# Reshaping a minibinder for a PqqD family chaperone

The starting design is a 93-residue minibinder that lays a short strand alongside a strand of its target, with helices and loops covering the neighboring surface. The target is the HPr-rel-A system PqqD family peptide chaperone from Kineobactrum sediminis.

Target sequence: MTVIEAECGLALAAYGVRWRAWDDATVIYDPISGDTHRIDKPSGAMLRALSEQGAMETARLRARVDPSGDEAHFLAVAGLLLDLDVLEQA

Starting design: DSPKKALLAYIAKIAASIIREVFIRGSDGSVVTTITREELRELIIEALAERRGKKSKKDKKELARRFSKDIDAILLFSDEYLPALEEAEKIAQ

Binder Thr33 and Ile35 form backbone hydrogen bonds with target Arg38 and Thr36. The binder's first helix lies across target Trp22, Val27 and Thr36 through Arg38, while its fourth meets target Arg18, Arg20, Trp22 and Tyr29. Binder Val31 and Val32 reach a target helix around Leu80.

All structures and effects here come from computational prediction, not measurement. Each mutant is built on the best design so far, the incumbent, and compared with it.

## 1. Binder positions 28 and 33

This mutant swaps aspartate 28 to asparagine and threonine 33 to alanine. Asp28, in a loop, has no lasting target contact, while Thr33 pairs with the backbone of target Arg38.

With these swaps, predicted affinity stays about the same, and the starting design remains the incumbent. Asn28 finds no steady partner and Ala33 keeps the pairing, which suggests that the threonine side chain is dispensable.

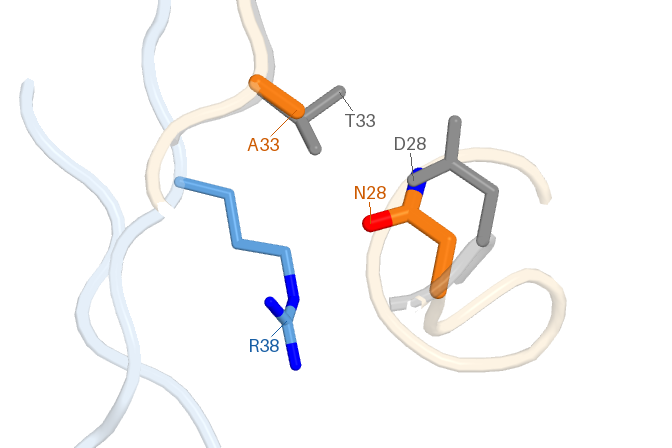
Threonine 33 to alanine and aspartate 28 to asparagine are shown with target Arg38, with old side chains gray, new ones orange and target residues blue. Only one of the repeated predictions is pictured each time, with dashes for its possible hydrogen bonds; the text follows the consensus of the predictions, so the two can differ.

## 2. Binder positions 23 and 33

Phenylalanine 23 to leucine accompanies threonine 33 to alanine. Phe23, in the first helix, rests against target Val27, Thr36, His37 and Arg38, the last also being Thr33's backbone partner.

Following the swaps, the complex is predicted to be more stable, and this mutant becomes the incumbent. Leu23 still covers target Thr36 through Arg38, while binder Ile19 reaches target Val27 and binder Ile24 reaches target Ala25. The smaller leucine may let the helix settle more snugly, though it is not tested alone.

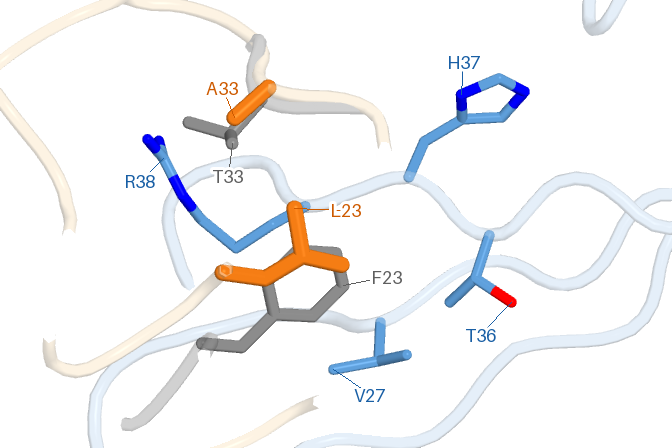
Phenylalanine 23 to leucine and threonine 33 to alanine appear with target Val27, Thr36, His37 and Arg38.

## 3. Binder positions 33 and 82

The swaps are alanine 33 to tyrosine and leucine 82 to lysine. Ala33 pairs with target Arg38, and Leu82, in the fourth helix, touches target Arg18 and Arg20.

The prediction is a far worse binder, so neither is kept. Tyr33 retains the pairing, but Lys82 only grazes target Arg20. Lysine may be repelled by the arginines, and tyrosine may crowd the paired strands.

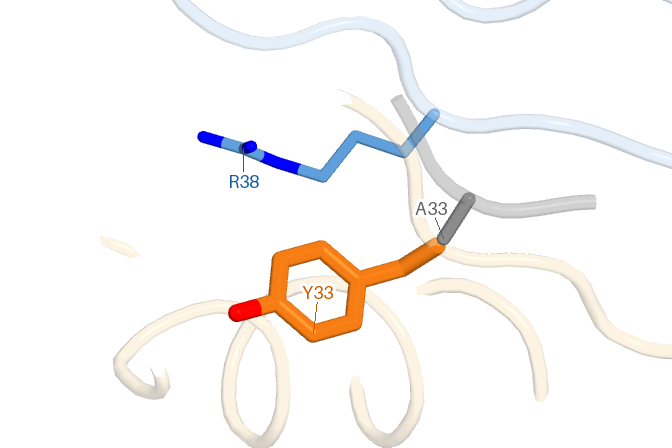
Alanine 33 to tyrosine is shown beside target Arg38.

## 4. Binder positions 28 and 89

Aspartate 28 to asparagine joins glutamate 89 to phenylalanine. Asp28 has no steady partner, while Glu89, in the fourth helix, lies against target Trp22.

Against the incumbent, this mutant is predicted to bind better, and both swaps carry forward. Phe89 stays on target Trp22, Asn28 brushes target Arg38, and binder Ser27 gains a backbone hydrogen bond to that arginine. An aromatic ring plausibly suits tryptophan's flat face better than a carboxylate does, although Asn28 may also contribute.

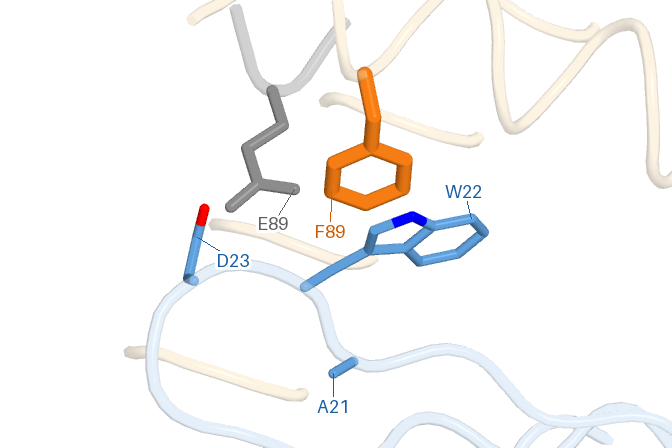
Glutamate 89 to phenylalanine is shown with target Ala21, Trp22 and Asp23.

## 5. Binder positions 33 and 34

Both swaps fall in the strand: alanine 33 to glutamine and threonine 34 to histidine. Ala33 pairs with target Arg38, and Thr34 touches and hydrogen-bonds to target His37.

With these changes, affinity is expected to fall sharply, so the incumbent stays. Gln33 now leans on target Arg38, and His34 keeps its hydrogen bond while reaching target Leu84. However, binder Ser27 and Ser30 lose hydrogen bonds to target Arg38, so the added bulk may disturb that arginine's surroundings.

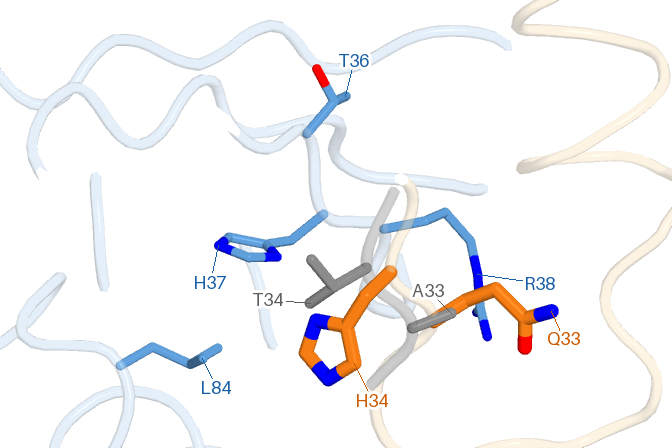
Threonine 34 to histidine and alanine 33 to glutamine appear with target Thr36, His37, Arg38 and Leu84.

## 6. Binder positions 31 and 89

Valine 31 to isoleucine comes with phenylalanine 89 to valine. Loop residue Val31 touches target Val77 and Leu80, and its backbone bonds to target Arg38. Phe89 covers target Trp22.

After the swaps, the modelled complex is less stable, and both are dropped. The nonpolar contacts persist, but Ile31 lacks the backbone bond. Isoleucine may shift the loop, and valine offers the tryptophan less surface.

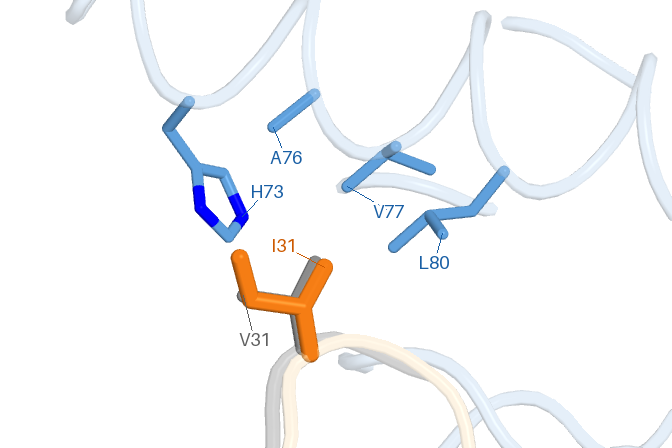
Valine 31 to isoleucine is shown with target His73, Ala76, Val77 and Leu80.

## 7. Binder positions 23 and 33

This mutant swaps leucine 23 to tryptophan and alanine 33 to tryptophan. Leu23 covers target Thr36 through Arg38, where Ala33 also pairs.

The pair gives a much worse predicted binder and is discarded. Trp23 leaves target Thr36 and His37 for Trp22 and Ala25 through Val27, while binder Ile24 loses target Asp23 and Ala25. Both new rings touch target Arg38 and probably overfill the space around it.

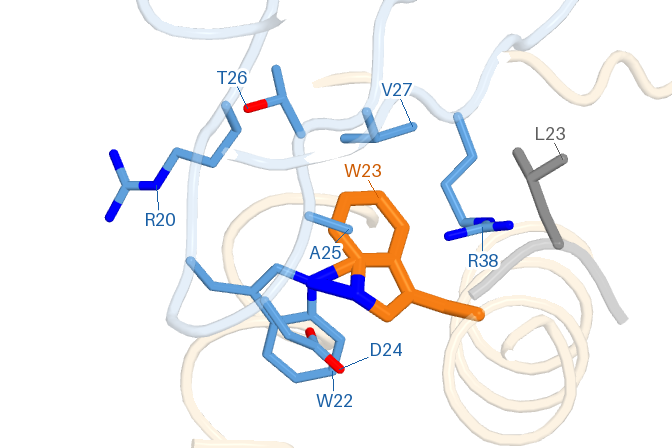
Leucine 23 to tryptophan appears with target Trp22, Ala25, Thr26, Val27 and Arg38, with the old binder overlaid on the new pose.

## 8. Binder positions 34 and 38

The swaps are threonine 34 to isoleucine and glutamate 38 to leucine. Thr34 hydrogen-bonds to target His37, and Glu38, in the second helix, sits near the similarly charged target Asp35.

Compared with the incumbent, which stays, predicted binding is far worse. Leu38 removes the like charge but makes no steady contact. Ile34 touches target Asp35 and His37 without the hydrogen bond, so losing the hydroxyl may outweigh any relief from repulsion.

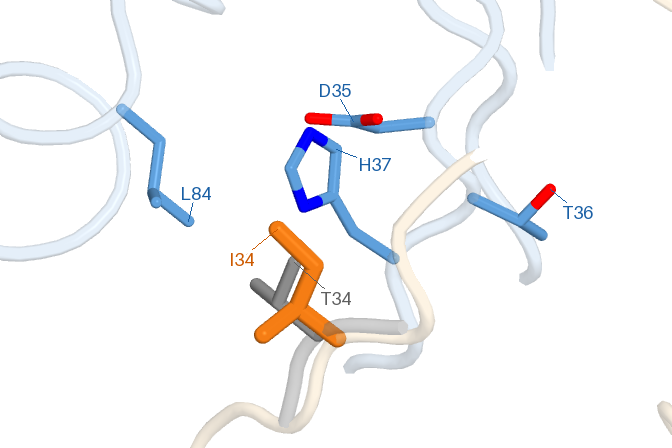
Threonine 34 to isoleucine is shown with target Asp35, Thr36, His37 and Leu84.

## 9. Binder positions 27 and 85

Serine 27 to glutamine joins leucine 85 to phenylalanine. Ser27, in the first helix, bonds to target Arg38 through both backbone and side chain. Leu85, in the fourth, touches target Trp22.

With these swaps, affinity is predicted to decrease, and neither is kept. Phe85 still meets the tryptophan, but Gln27 retains only the backbone bond. Glutamine may be too long to replace serine's hydroxyl.

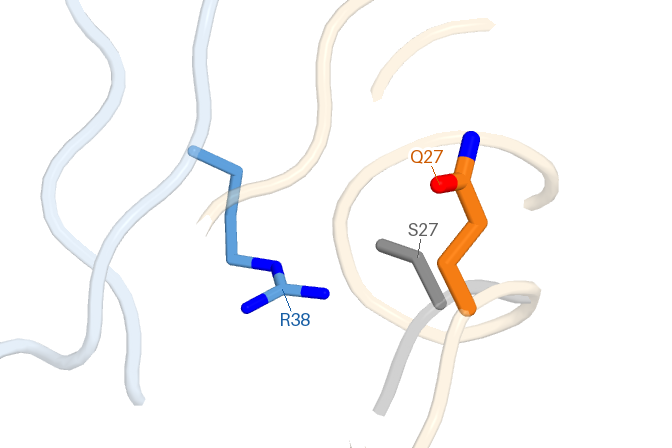
Serine 27 to glutamine is shown beside target Arg38.

## 10. Binder positions 76 and 78

Leucine 76 to valine accompanies serine 78 to phenylalanine. Leu76, in the third helix, skims target Tyr29 and Pro31 through Gly34. Loop residue Ser78 rests against the same tyrosine.

Following the swaps, the computed complex is less stable, so the incumbent holds. Val76 grazes only target Tyr29, which Phe78 contacts and binder Tyr81 loses. The new ring may displace a useful neighbor.

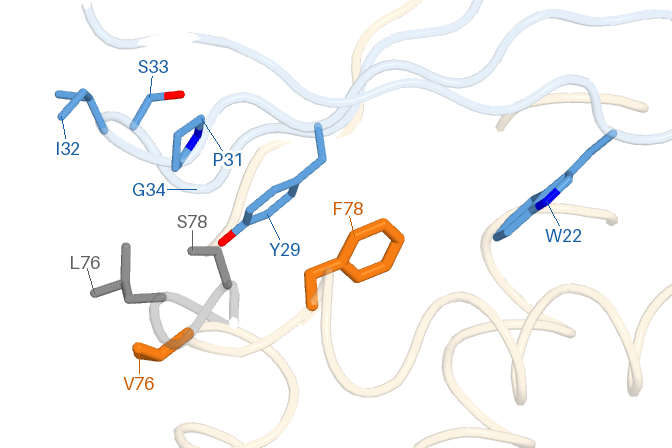
Leucine 76 to valine and serine 78 to phenylalanine appear with target Trp22, Tyr29 and Pro31 through Gly34.

## 11. Binder positions 28 and 82

This mutant swaps asparagine 28 to arginine and leucine 82 to alanine. Asn28 brushes target Arg38, and Leu82 leans on target Arg18.

The result is essentially no change in predicted binding, and the incumbent remains. Arg28 forms a salt bridge with target Asp24, and Ala82 touches target Arg18 and Tyr29. An exposed salt bridge may be worth little, or the swaps may offset each other.

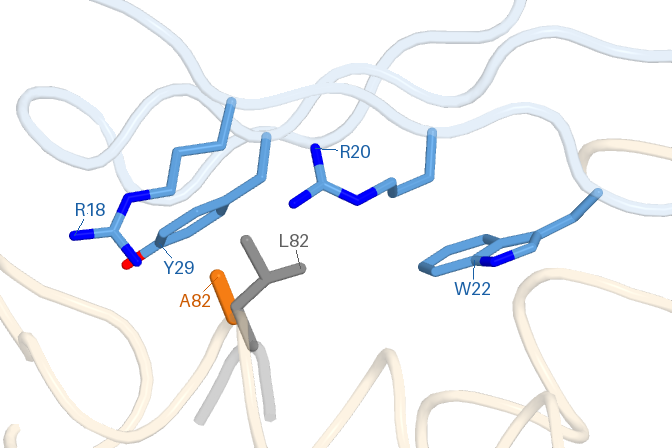
Leucine 82 to alanine is shown with target Arg18, Arg20, Trp22 and Tyr29.

## 12. Binder positions 31 and 81

Valine 31 to isoleucine now comes with tyrosine 81 to aspartate. Val31 contacts target Arg38, Val77 and Leu80, while Tyr81, in the fourth helix, meets target Tyr29.

Set against the incumbent, the mutant is predicted to bind worse and is dropped. Ile31 again lacks the backbone bond to target Arg38, and Asp81 has no lasting contact. Binder Ser78 also loses target Tyr29, so either site could explain the decline.

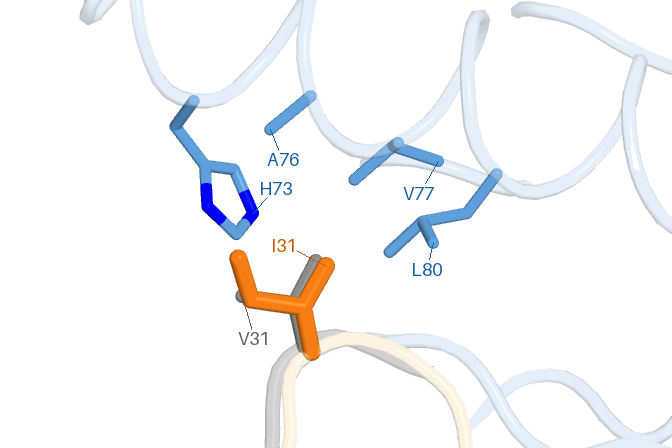
Valine 31 to isoleucine appears beside target His73, Ala76, Val77 and Leu80.

## 13. Binder positions 31 and 75

The swaps are valine 31 to leucine and leucine 75 to isoleucine. Val31 links target Arg38 with Val77 and Leu80, and the backbone of Leu75, in the third helix, bonds to target Tyr29.

With this pair, affinity is expected to decrease, leaving the incumbent in place. Ile75 keeps its bond, whereas Leu31 keeps only its nonpolar contacts. As with isoleucine at 31, a slightly larger side chain may push the loop out of position.

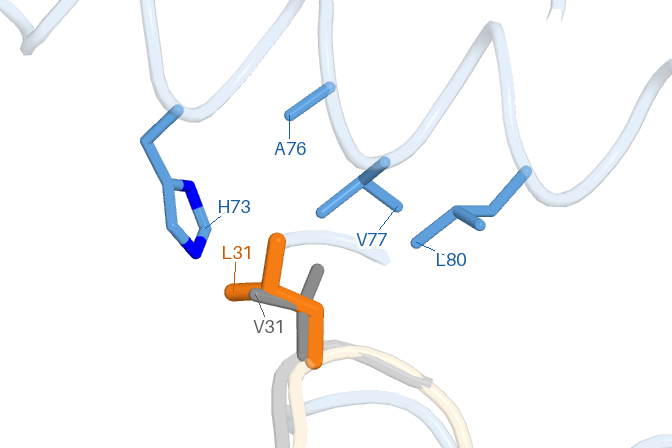
Valine 31 to leucine is shown with target His73, Ala76, Val77 and Leu80.

## 14. Binder positions 86 and 89

Glutamate 86 to aspartate joins phenylalanine 89 to glutamine. Both old residues touch target Trp22 from the fourth helix, and Glu86 forms a salt bridge with target Arg20.

After these swaps, the complex is predicted to be far less stable, and neither is kept. Asp86 preserves the bridge but leaves the tryptophan. Gln89 still touches it and bonds to the backbone of target Ala21. That bond is probably poor compensation for reduced nonpolar cover.

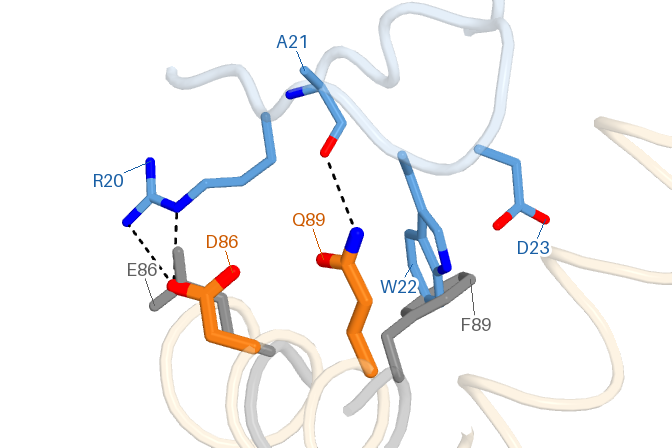
Glutamate 86 to aspartate and phenylalanine 89 to glutamine appear with target Arg20 through Asp23.

## 15. Binder positions 23 and 82

This mutant swaps leucine 23 to isoleucine and leucine 82 to phenylalanine. Leu23 covers target Thr36 through Arg38, and Leu82 touches target Arg18.

The prediction is a far worse binder, so the incumbent stands. The mutant cannot be placed reliably on the target, leaving no contacts to explain the result. Isoleucine's branch near the backbone or phenylalanine's bulk might fit poorly.

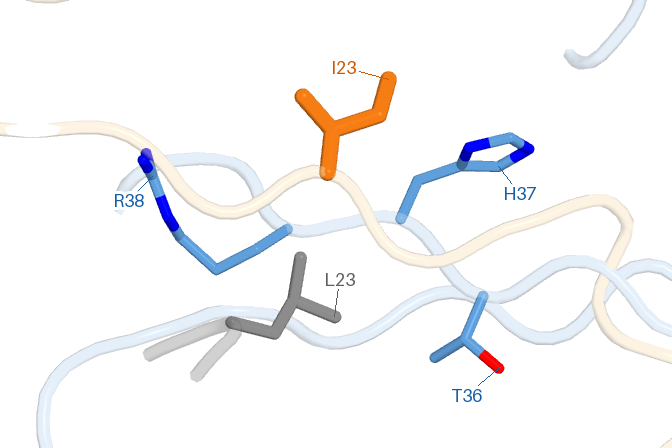
Leucine 23 to isoleucine appears with target Thr36, His37 and Arg38, with the mutant overlaid on the earlier design's pose.

## 16. Binder positions 86 and 89

Glutamate 86 to arginine accompanies phenylalanine 89 to leucine. Glu86 bridges to target Arg20 and shares target Trp22 with Phe89.

Relative to the incumbent, computed binding is much worse, and both swaps are discarded. Leu89 stays on the tryptophan, but Arg86 merely skims target Arg20. Reversing the charge likely turns attraction into repulsion, and losing the ring may add to the cost.

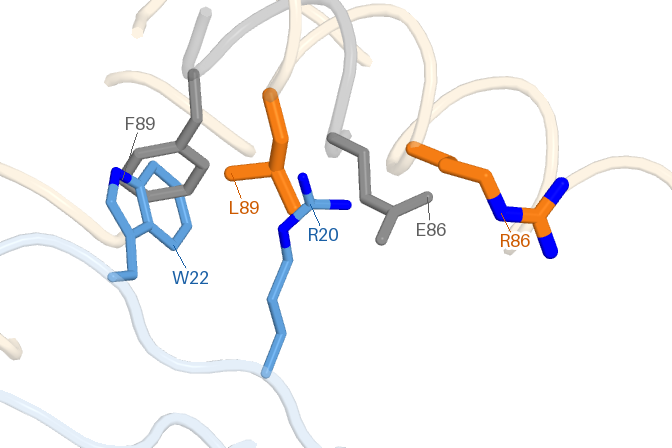
Glutamate 86 to arginine and phenylalanine 89 to leucine appear with target Arg20 and Trp22.

## 17. Binder positions 78 and 86

The swaps are serine 78 to glutamine and glutamate 86 to lysine. Ser78 touches target Tyr29, while Glu86 engages target Arg20 and Trp22.

With these changes, predicted affinity falls, and the incumbent stays. Lys86 forms no salt bridge, Gln78 has no steady partner, and binder Tyr81 loses target Tyr29. Positive charge again seems unsuited to position 86, and bulk to position 78.

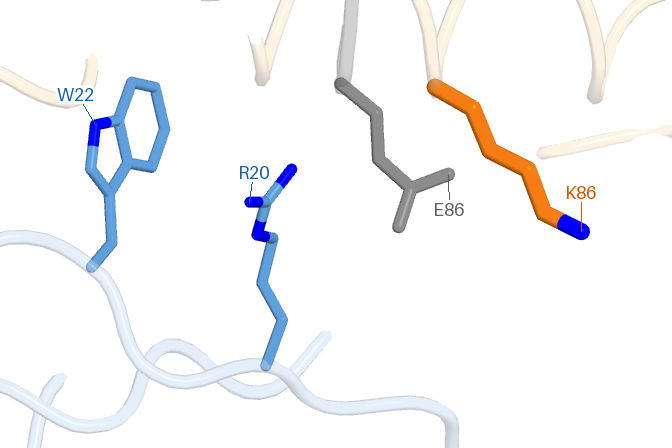
Glutamate 86 to lysine is shown with target Arg20 and Trp22.

## 18. Binder positions 78 and 81

Serine 78 to threonine joins tyrosine 81 to aspartate. Both old residues lie against target Tyr29.

Following the swaps, the modelled complex is far less stable, and neither carries forward. Thr78 only brushes target Arg18, and Asp81 makes no lasting contact. Leaving target Tyr29 uncovered is a likely cause.

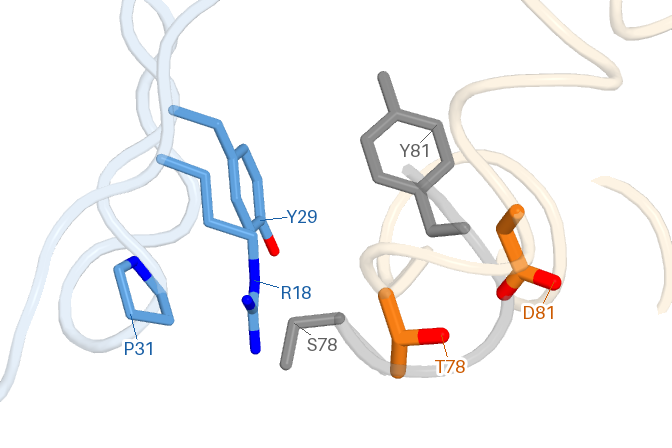
Serine 78 to threonine and tyrosine 81 to aspartate appear with target Arg18, Tyr29 and Pro31.

## What this target wants

The best design is mutant 4, which carries phenylalanine 23 to leucine, aspartate 28 to asparagine, threonine 33 to alanine and glutamate 89 to phenylalanine. It is predicted to bind far better than the start, with a confidently modelled interface.

Final design: DSPKKALLAYIAKIAASIIREVLIRGSNGSVVATITREELRELIIEALAERRGKKSKKDKKELARRFSKDIDAILLFSDEYLPALEEAFKIAQ

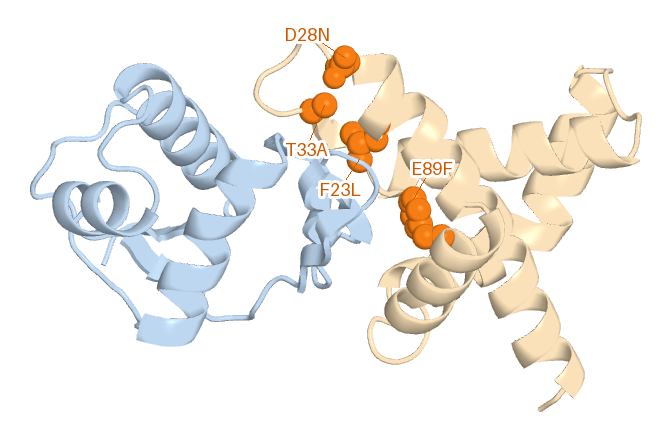
The final complex shows the target in pale blue and the binder in pale orange, with side chains that differ from the start as orange spheres.

Because the swaps come in pairs, preferences at single positions are inferences. At the center, the predictions favor a binder strand paired with target Thr36 through Arg38, with a small residue at 33 and threonine at 34 to bond with target His37. Around it, they favor binder Leu23 over aromatic residues or isoleucine, Ser27 for its hydroxyl, and Val31 over larger aliphatic residues.

Toward the fourth helix, they favor binder Phe89 against target Trp22, binder Glu86 opposite target Arg20, and a small serine at 78 with tyrosine at 81 around target Tyr29. Binder position 28 appears tolerant. The predictions disfavor bulk beside the paired strands, positive charge facing target Arg18 and Arg20, and trading aromatic cover of target Trp22 or Tyr29 for smaller or more polar side chains.